# Fitting an antibody to greasy helices with charged edges

How can an antibody cover exposed hydrophobic side chains while accommodating the charges beside them? This is the problem posed by UPF0291 protein B5F36_10735 from Eubacteriales, where the site runs across helices and onto a short strand.

Target: MTEEKIRRISQLAQKSRTAAGLTEEEKAEQAALRREYIDAMKQSLKAQLDNTVVIDPDGKPRRLHPRS

Starting antibody Fv: VH: EVQLVQSGAEVKKPGSSVKVSCKASGGSFFILMHSWVRQAPGQGLEWMGVIFLIAVRTDYAQKFQGRVTITADESTSTAYMELSSLRSEDTAVYYCARPASRGSPTILAYWGQGTLVTVSS VL: NFMLTQPHSVSESPGKTVTISCTRSSGSITSYLVQWYQQRPGSAPTTVIYRNPNRSSGVPDRFSGSIDSSSNSASLTISGLKTEDEADYYCQSFDIDTGRYVFGGGTKLTVL

Here is the predicted structure of the unmutated complex.
């Protein structure tokens, strides 16, 4: 998710509050960008879990999830 | 440089409502989750809900569903929590909290100073 | 929906080691990242462990986090206990699908 796309989501949110509102194309763009933002956040959290090293009860480190 | 500054303490009667504000500085208001967490005297932390402006989403803990309303004013970078039908057990310190960045949404890194709401007859 | 269960209180002498458990009631403890917060009286909580087992900046090495998949729990271990460690400790998890934060009930640590 790029800074440009984040600015675009903000622009669409501002426009949606105006008297003119959003066109149907702009509503579709907004929904797609919001979904992309949420998916990027979920992907980042999944990557963090995949790279997590945990400490077992015996004190030894292990990877939470095996690398594929 | 990130600060969350909350409105002052309030004393309320049972059955009334309270609205607590949380003004955020340091940017990123639109793209981050903004949570409300309360703590009754001598009790633990209790998450109440979250507003996520970029996702057009507000979620509430089931316990507060129907009584809590979380809103925000992006132009002032201010989040609000309103709790209605107040009871004595709603006496608590109310905190706003947010992550450090959009990359670490699971961590409540910044907390407001807390707002004491006392509900007494 | 799930709960995080912590002991209500733990106590130990200065210089000793204490472990605070955080058990998840349903679903796997490994499904989401676990945080630990310290709260002193009259203050807002502060993060000591994030994305278990990472320590926050300024947190000494004697604080450590671990995960035990077999008991479905996370643990905060504090070795070399000091009187300044006396505080309430909360574990916390996050459900990415619902956007919900879940806190454990909290553990009062007394250093005697």
């Amino acid at each position: 998710m790029t800074e440009e796309k984040i600015r675009r989501i903000s622009q669409l949110a501002q426009k949606s509050r105006t008297a003119a509102g959003l066109t149907e194309e702009e509503k579709a763009e907004q929904a797609a960008l919001r979904r992309e933002y949420i998916d990027a956040m979920k992907q980042s959290l999944k990557a963090q879990l995949d790279n997590t090293v945990v400490i077992d009860p015996d004190g030894k480190p292990r990877r939470l999830h095996p690398r594929s | 440089e990130v600060q969350l500054v909350q409105s002052g303490a309030e004393v309320k009667k049972p059955g009334s409502s309270v609205k607590v504000s949380c003004k955020a500085s340091g940017g990123s208001f639109f793209i981050l989750m903004h949570s409300w967490v309360r703590q009754a005297p001598g009790q633990g932390l209790e998450w109440m809900g979250v507003i996520f402006l970029i996702a057009v989403r507000t979620d509430y803990a089931q316990k507060f569903q129907g009584r809590v309303t979380i809103t925000a004013d992006e132009s002032t970078s201010t989040a609000y929590m309103e709790l209605s039908s107040l009871r004595s057990e709603d006496t608590a310190v109310y905190y706003c909290a947010r992550p450090a960045s959009r990359g670490s949404p699971t961590i409540l890194a910044y907390w407001g100073q807390g707002t004491l709401v006392t509900v007494s007859s | 929906n799930f709960m995080l269960t912590q002991p209500h209180s733990v106590s130990e002498s200065p210089g000793k080691t204490v472990t605070i458990s955080c058990t998840r009631s349903s679903g796997s403890i490994t499904s989401y990242l676990v945080q630990w917060y310290q709260q002193r009286p009259g203050s807002a909580p502060t993060t000591v462990i994030y994305r278990n087992p990472n320590r926050s900046s300024g947190v000494p090495d004697r604080f450590s986090g671990s995960i035990d998949s077999s008991s479905n729990s996370a643990s905060l271990t504090i070795s070399g206990l000091k009187t300044e460690d006396e505080a309430d400790y909360y574990c916390q998890s996050f459900d990415i699908d619902t956007g919900r934060y879940v806190f454990g009930g909290g553990t009062k640590l007394t250093v005697l």

All structures and binding effects described here are computed, not measured. HC and LC mark the antibody's heavy and light chains, each numbered sequentially, and residues without a chain label belong to the target. Each mutant is built on and compared with the baseline, the best design so far.

## Mutant 1

What does HC R102Y do in CDR-H3?

Result: It underperforms in silico. The arginine lies against target I6 and Y37, whereas the tyrosine mutant cannot be placed reliably, leaving the cause unclear.

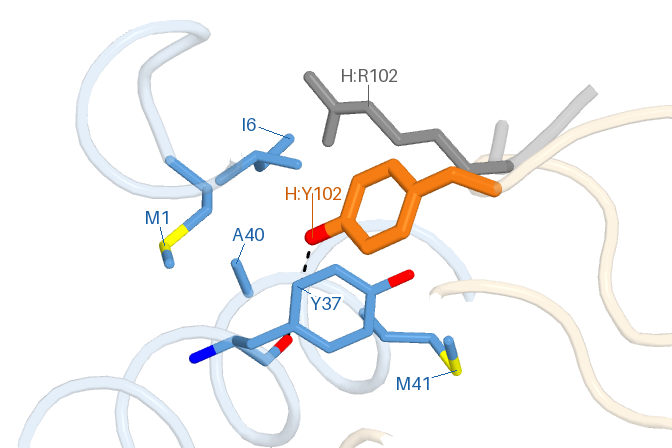
HC R102Y, with the old side chain gray, the new one orange, and target residues including I6 and Y37 blue. Throughout, dashed lines are the polar contacts of just the one model drawn; the text follows the consensus of the predictions, so the two can differ.

## Mutant 2

How does HC R57Y + LC T30G + LC Y32N fare across CDR-H2 and CDR-L1?

Result: The modelled interface deteriorates. Beforehand, LC T30 meets target L64, LC Y32 grazes L49, and HC R57 has no steady partner. Shrinking the LC residues may cost packing, but no dependable structure confirms this.

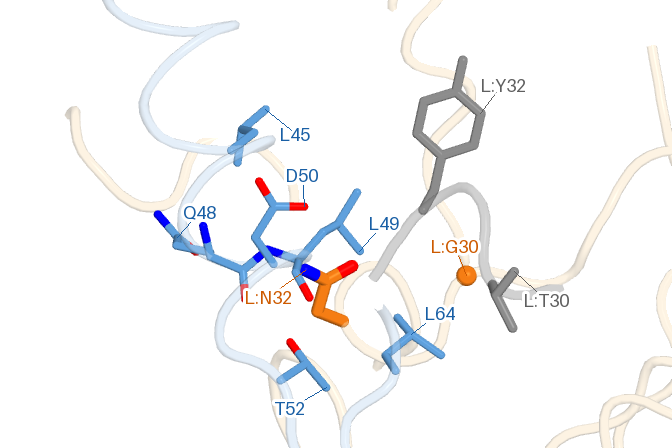
LC Y32N + LC T30G overlaid on the baseline pose, near target L49 and L64.

## Mutant 3

What happens when HC V56D puts an acid in CDR-H2?

Result: Binding is predicted to strengthen greatly, and this becomes the baseline. Valine simply rests against target R34. Aspartate keeps that contact and adds a salt bridge to the positively charged arginine, the likely source of the gain.

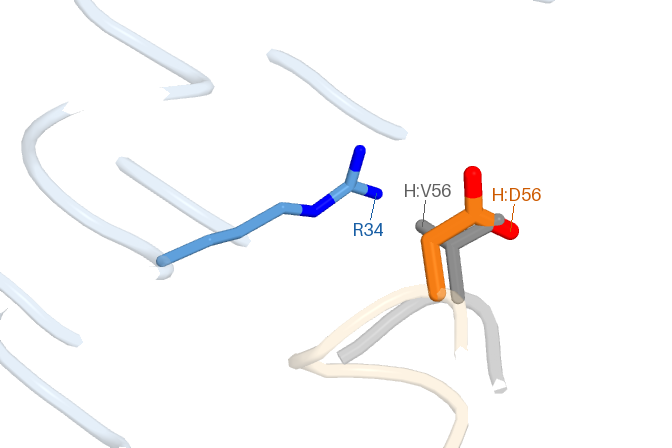
HC V56D beside target R34.

## Mutant 4

How does an aromatic ring, HC R102F, suit CDR-H3?

Result: The swap is predicted to weaken binding. In the current baseline, HC R102 forms a salt bridge with target E3. Phenylalanine trades this for packing against Y37, A40 and M41, which apparently cannot replace what arginine offers.

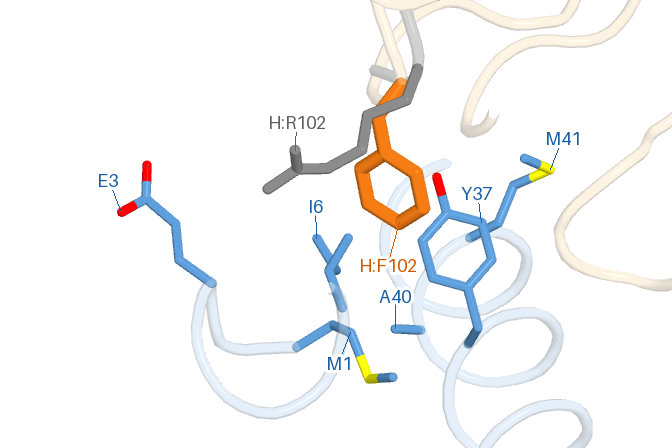
HC R102F with target E3, Y37, A40 and M41.

## Mutant 5

What follows from HC F52L + HC L53D + HC D56Q, all in CDR-H2?

Result: The mutant underperforms badly in silico. In the baseline, HC F52 contacts target Y37, I38 and M41, HC L53 brushes R34, and HC D56 pairs with R34. Neutral glutamine cannot keep that salt bridge, a plausible cost, but the new pose is uncertain and the swaps are not separated.

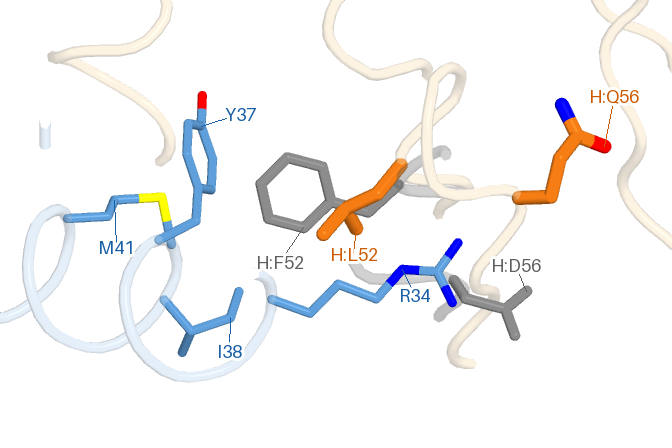
HC F52L + HC D56Q overlaid on the baseline pose, with target R34, Y37, I38 and M41.

## Mutant 6

What about a small amide in CDR-H3, HC R102N?

Result: Predicted binding weakens sharply. No trustworthy pose emerges, but asparagine has neither arginine's charge nor its reach, so losing the salt bridge to target E3 probably contributes.

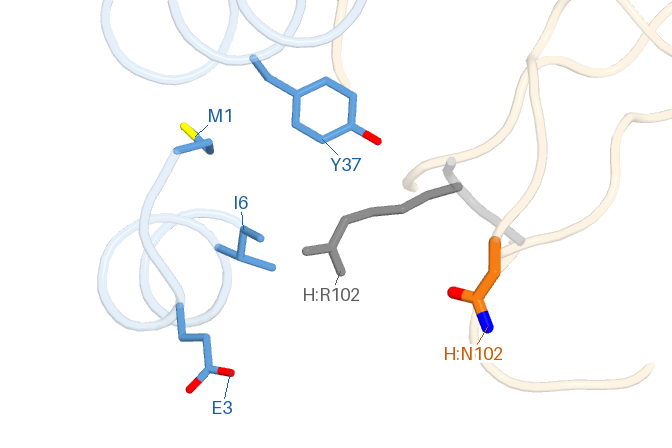
HC R102N near target E3, I6 and Y37.

## Mutant 7

How do CDR-H2 and CDR-H3 respond to HC F52G + HC D56Y + HC R102K?

Result: The modelled interface deteriorates severely, and its geometry is unresolved. Glycine removes the ring that met target Y37, I38 and M41, and tyrosine removes the charge facing R34. Lysine stays positive, but whether it can serve E3 is unknown.

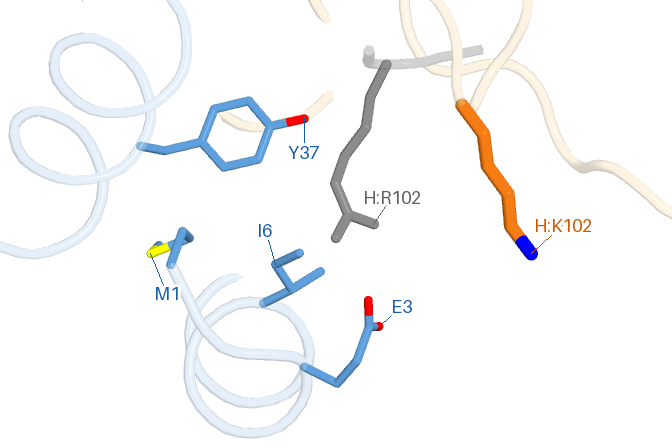
HC R102K overlaid on the baseline pose, near target E3, I6 and Y37.

## Mutant 8

What does HC F30I + HC F52I + HC L53Q do to CDR-H1 and CDR-H2?

Result: It underperforms the baseline in silico. HC F30 covers target I9, S10 and A13, while its replacement only skims S10. HC I52 hardly reaches Y37, I38 and M41, and HC Q53 loses a faint contact with R34. Isoleucine, which branches near the backbone, may fit these surfaces poorly.

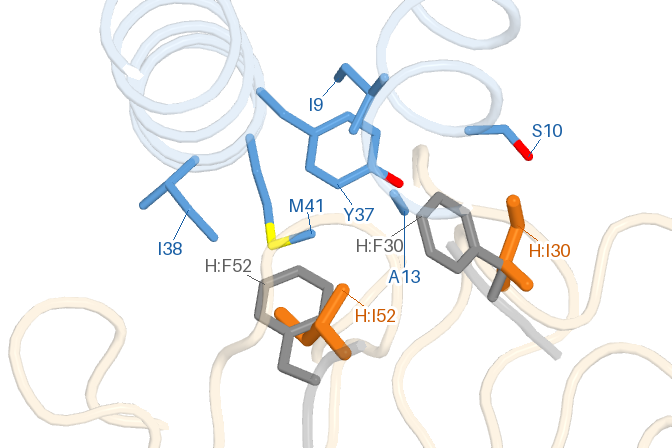
HC F52I + HC F30I with target I9, S10, A13, Y37, I38 and M41.

## Mutant 9

Where does HC D56I + LC T30L + LC I96L lead, with aliphatic swaps in CDR-H2, CDR-L1 and CDR-L3?

Result: Much weaker binding is predicted. HC I56 gives up the salt bridge to target R34. LC L30 still touches L64 but loses a backbone hydrogen bond to H65, while LC L96 keeps L45 and adds K42. The lost polar interactions probably outweigh the added packing.

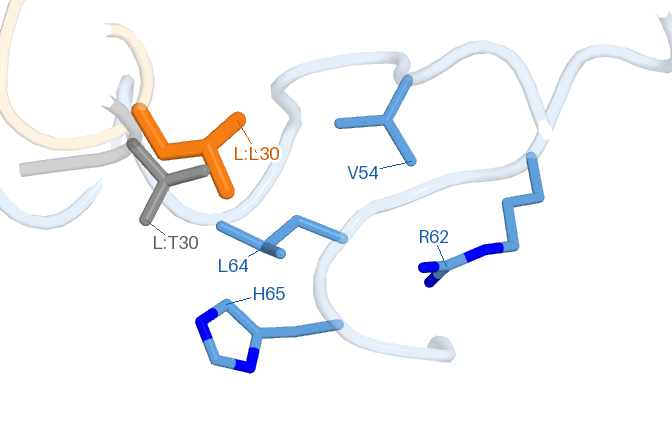
LC T30L among target V54, R62, L64 and H65.

## Mutant 10

How does HC F52L behave alone in CDR-H2?

Result: The modelled interface improves, and the swap joins the baseline. Leucine keeps target Y37 but releases I38 and M41, while nearby HC I54 gains I6. The smaller side chain may let the loop settle differently, though contacts alone do not explain the gain. Mutant 5's loss thus seems to involve its other swaps.

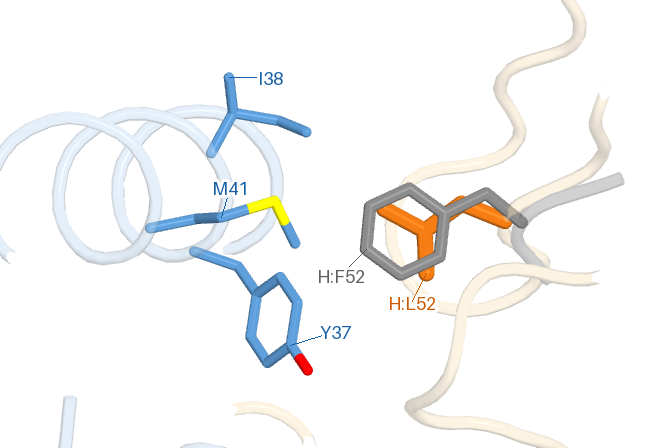
HC F52L beside target Y37, I38 and M41.

## Mutant 11

Does adding a ring to CDR-H3 with HC G103F matter?

Result: Predicted binding is essentially unchanged, so the baseline keeps glycine. Either residue hydrogen-bonds to target Q48 through its backbone, which may explain the tolerance. LC R51 stops packing against Q48 at no evident cost.

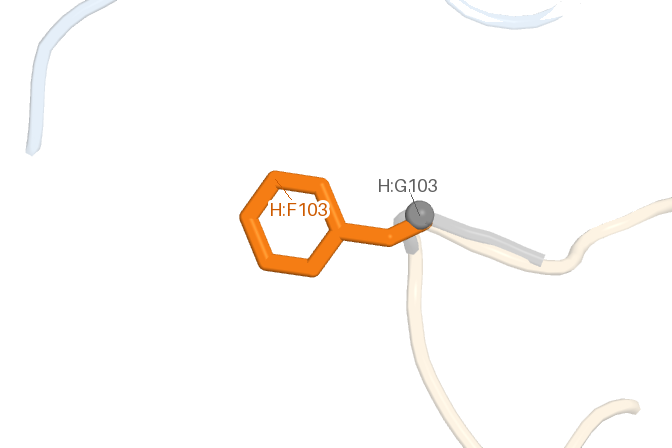
HC G103F, with no target residue near enough to draw.

## Mutant 12

What comes of HC I54Y + HC R57I + HC T106F in CDR-H2 and CDR-H3?

Result: In silico, it underperforms by a wide margin. In the baseline, HC I54 nestles against target I6, I9 and Y37, HC R57 grazes I38, and HC T106 meets L45. The new rings may crowd these surfaces, but without a reliable pose this is conjecture.

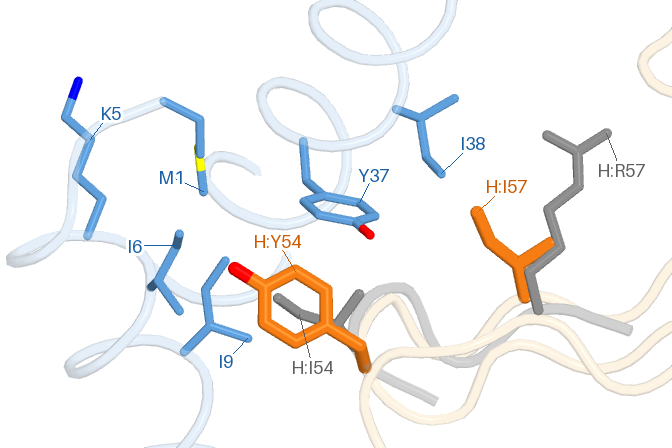
HC I54Y + HC R57I near target I6, I9, Y37 and I38.

## Mutant 13

What happens with HC F30L in CDR-H1?

Result: Binding is expected to weaken. Leucine retains target S10 but loses I9 and A13, and HC I54 slips off I6. Phenylalanine's broad ring seems to span this helix face better, consistent with isoleucine's sparse contact in mutant 8.

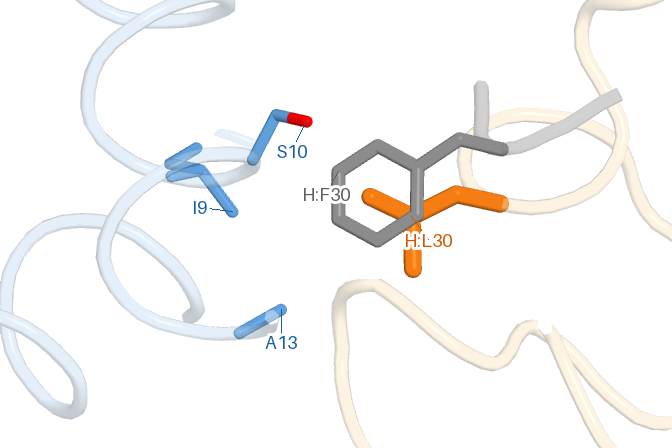
HC F30L against target I9, S10 and A13.

## Mutant 14

How does CDR-L2 take LC P53T?

Result: The modelled interface holds about level, and proline stays. Threonine abandons packing with target V54 and I55 and only brushes V53. Meanwhile LC N52 reaches T52 and LC R51 exchanges packing for a hydrogen bond with Q48, perhaps compensating.

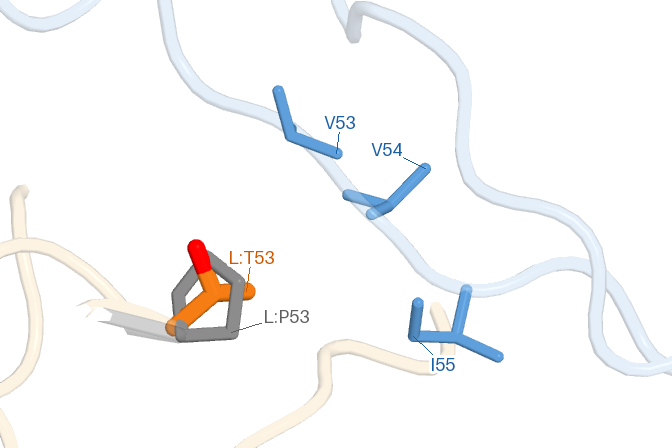
LC P53T beside target V53, V54 and I55.

## Mutant 15

What does HC I31T + LC L33F + LC G99M do across CDR-H1, CDR-L1 and CDR-L3?

Result: It outperforms in silico, and all three swaps enter the baseline. LC F33 extends leucine's contact with target L49 to Q48 and T52, and LC M99 reaches M41 and K42 where glycine had no steady partner. Neighbouring LC Y32 settles onto L45 and L49, while HC T31 preserves a backbone hydrogen bond to Y37. Fuller hydrophobic coverage plausibly offsets some lost HC contacts, though no single swap can be credited.

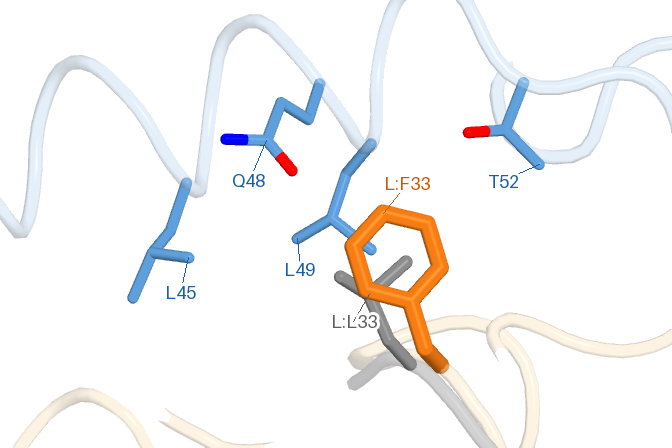
LC L33F with target L45, Q48, L49 and T52.

## Mutant 16

How does HC D56N + HC P105N + LC F33Y play out in CDR-H2, CDR-H3 and CDR-L1?

Result: The combination is predicted to weaken binding. HC N56 touches target R34 without a salt bridge, and HC N105 keeps M41 but loses L45. LC Y33 adds hydrogen bonds to T52 and the backbone of Q48 and L49, yet LC Y32 loses its packing. The new bonds apparently cannot cover the losses.

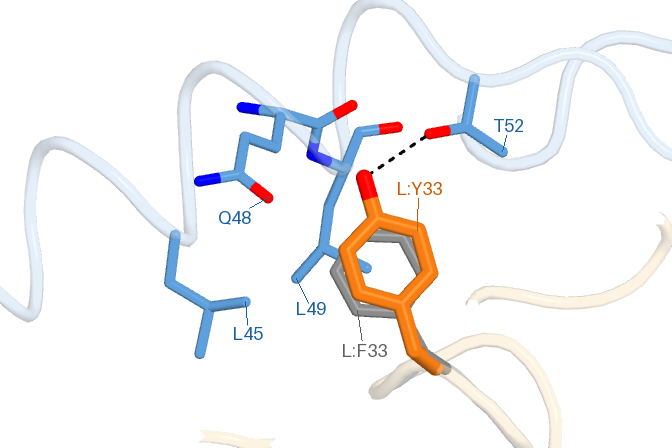
LC F33Y with target L45, Q48, L49 and T52.

## Mutant 17

What is the effect of HC A55P + LC Y32G + LC I96T in CDR-H2, CDR-L1 and CDR-L3?

Result: The modelled interface deteriorates greatly. LC G32 surrenders the ring's packing against target L45 and L49, and LC T96 touches those leucines but leaves K42 and K46. HC P55 gains R34 and Y37, yet HC F30, HC M33 and HC L52 each lose a contact. Both chains may share the cost.

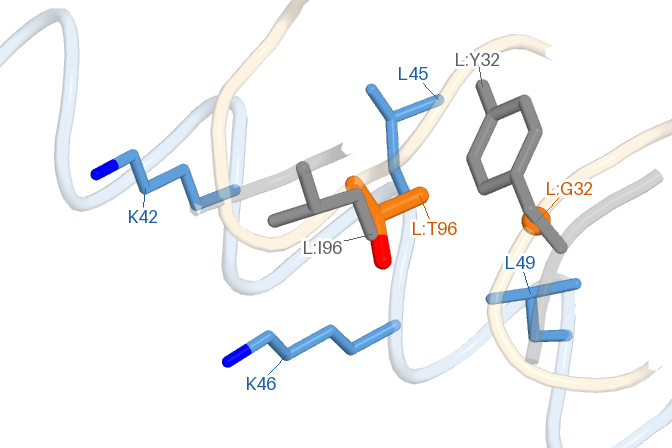
LC I96T + LC Y32G near target K42, L45, K46 and L49.

## What this target wants

The best design is mutant 15, which far outperforms the start in silico and carries HC I31T + HC F52L + HC V56D + LC L33F + LC G99M.

Final sequence: VH: EVQLVQSGAEVKKPGSSVKVSCKASGGSFFTLMHSWVRQAPGQGLEWMGVILLIADRTDYAQKFQGRVTITADESTSTAYMELSSLRSEDTAVYYCARPASRGSPTILAYWGQGTLVTVSS VL: NFMLTQPHSVSESPGKTVTISCTRSSGSITSYFVQWYQQRPGSAPTTVIYRNPNRSSGVPDRFSGSIDSSSNSASLTISGLKTEDEADYYCQSFDIDTMRYVFGGGTKLTVL

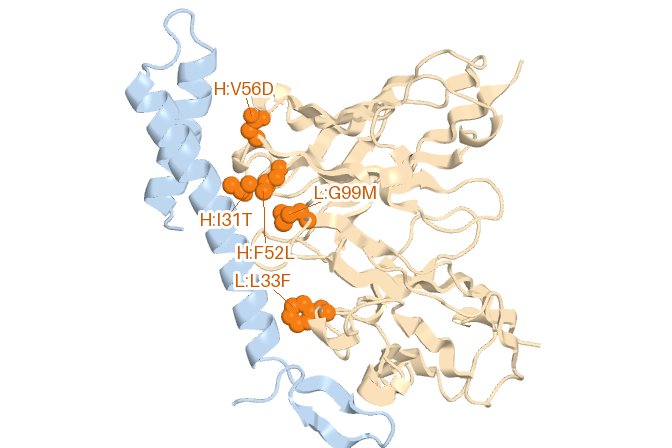
The final complex, with the target pale blue, the antibody pale orange, and side chains that differ from the start as orange spheres.

The predictions favor complementary charges around a hydrophobic middle. Single swaps support aspartate at HC 56 facing target R34, arginine at HC 102 facing E3, phenylalanine at HC 30 across I9, S10 and A13, and leucine at HC 52 against Y37.

With less certainty, combined swaps favor keeping HC I54 and covering the target helix from M41 to L49 with substantial, largely nonpolar side chains: LC Y32, LC F33, LC I96 and LC M99. Framework contacts, including HC E74 with R17 and the backbone of LC I67 with I55, remain untested.

The predictions argue against neutralizing HC 56 or HC 102, trimming HC F30 or LC Y32, and assuming that extra contacts always help.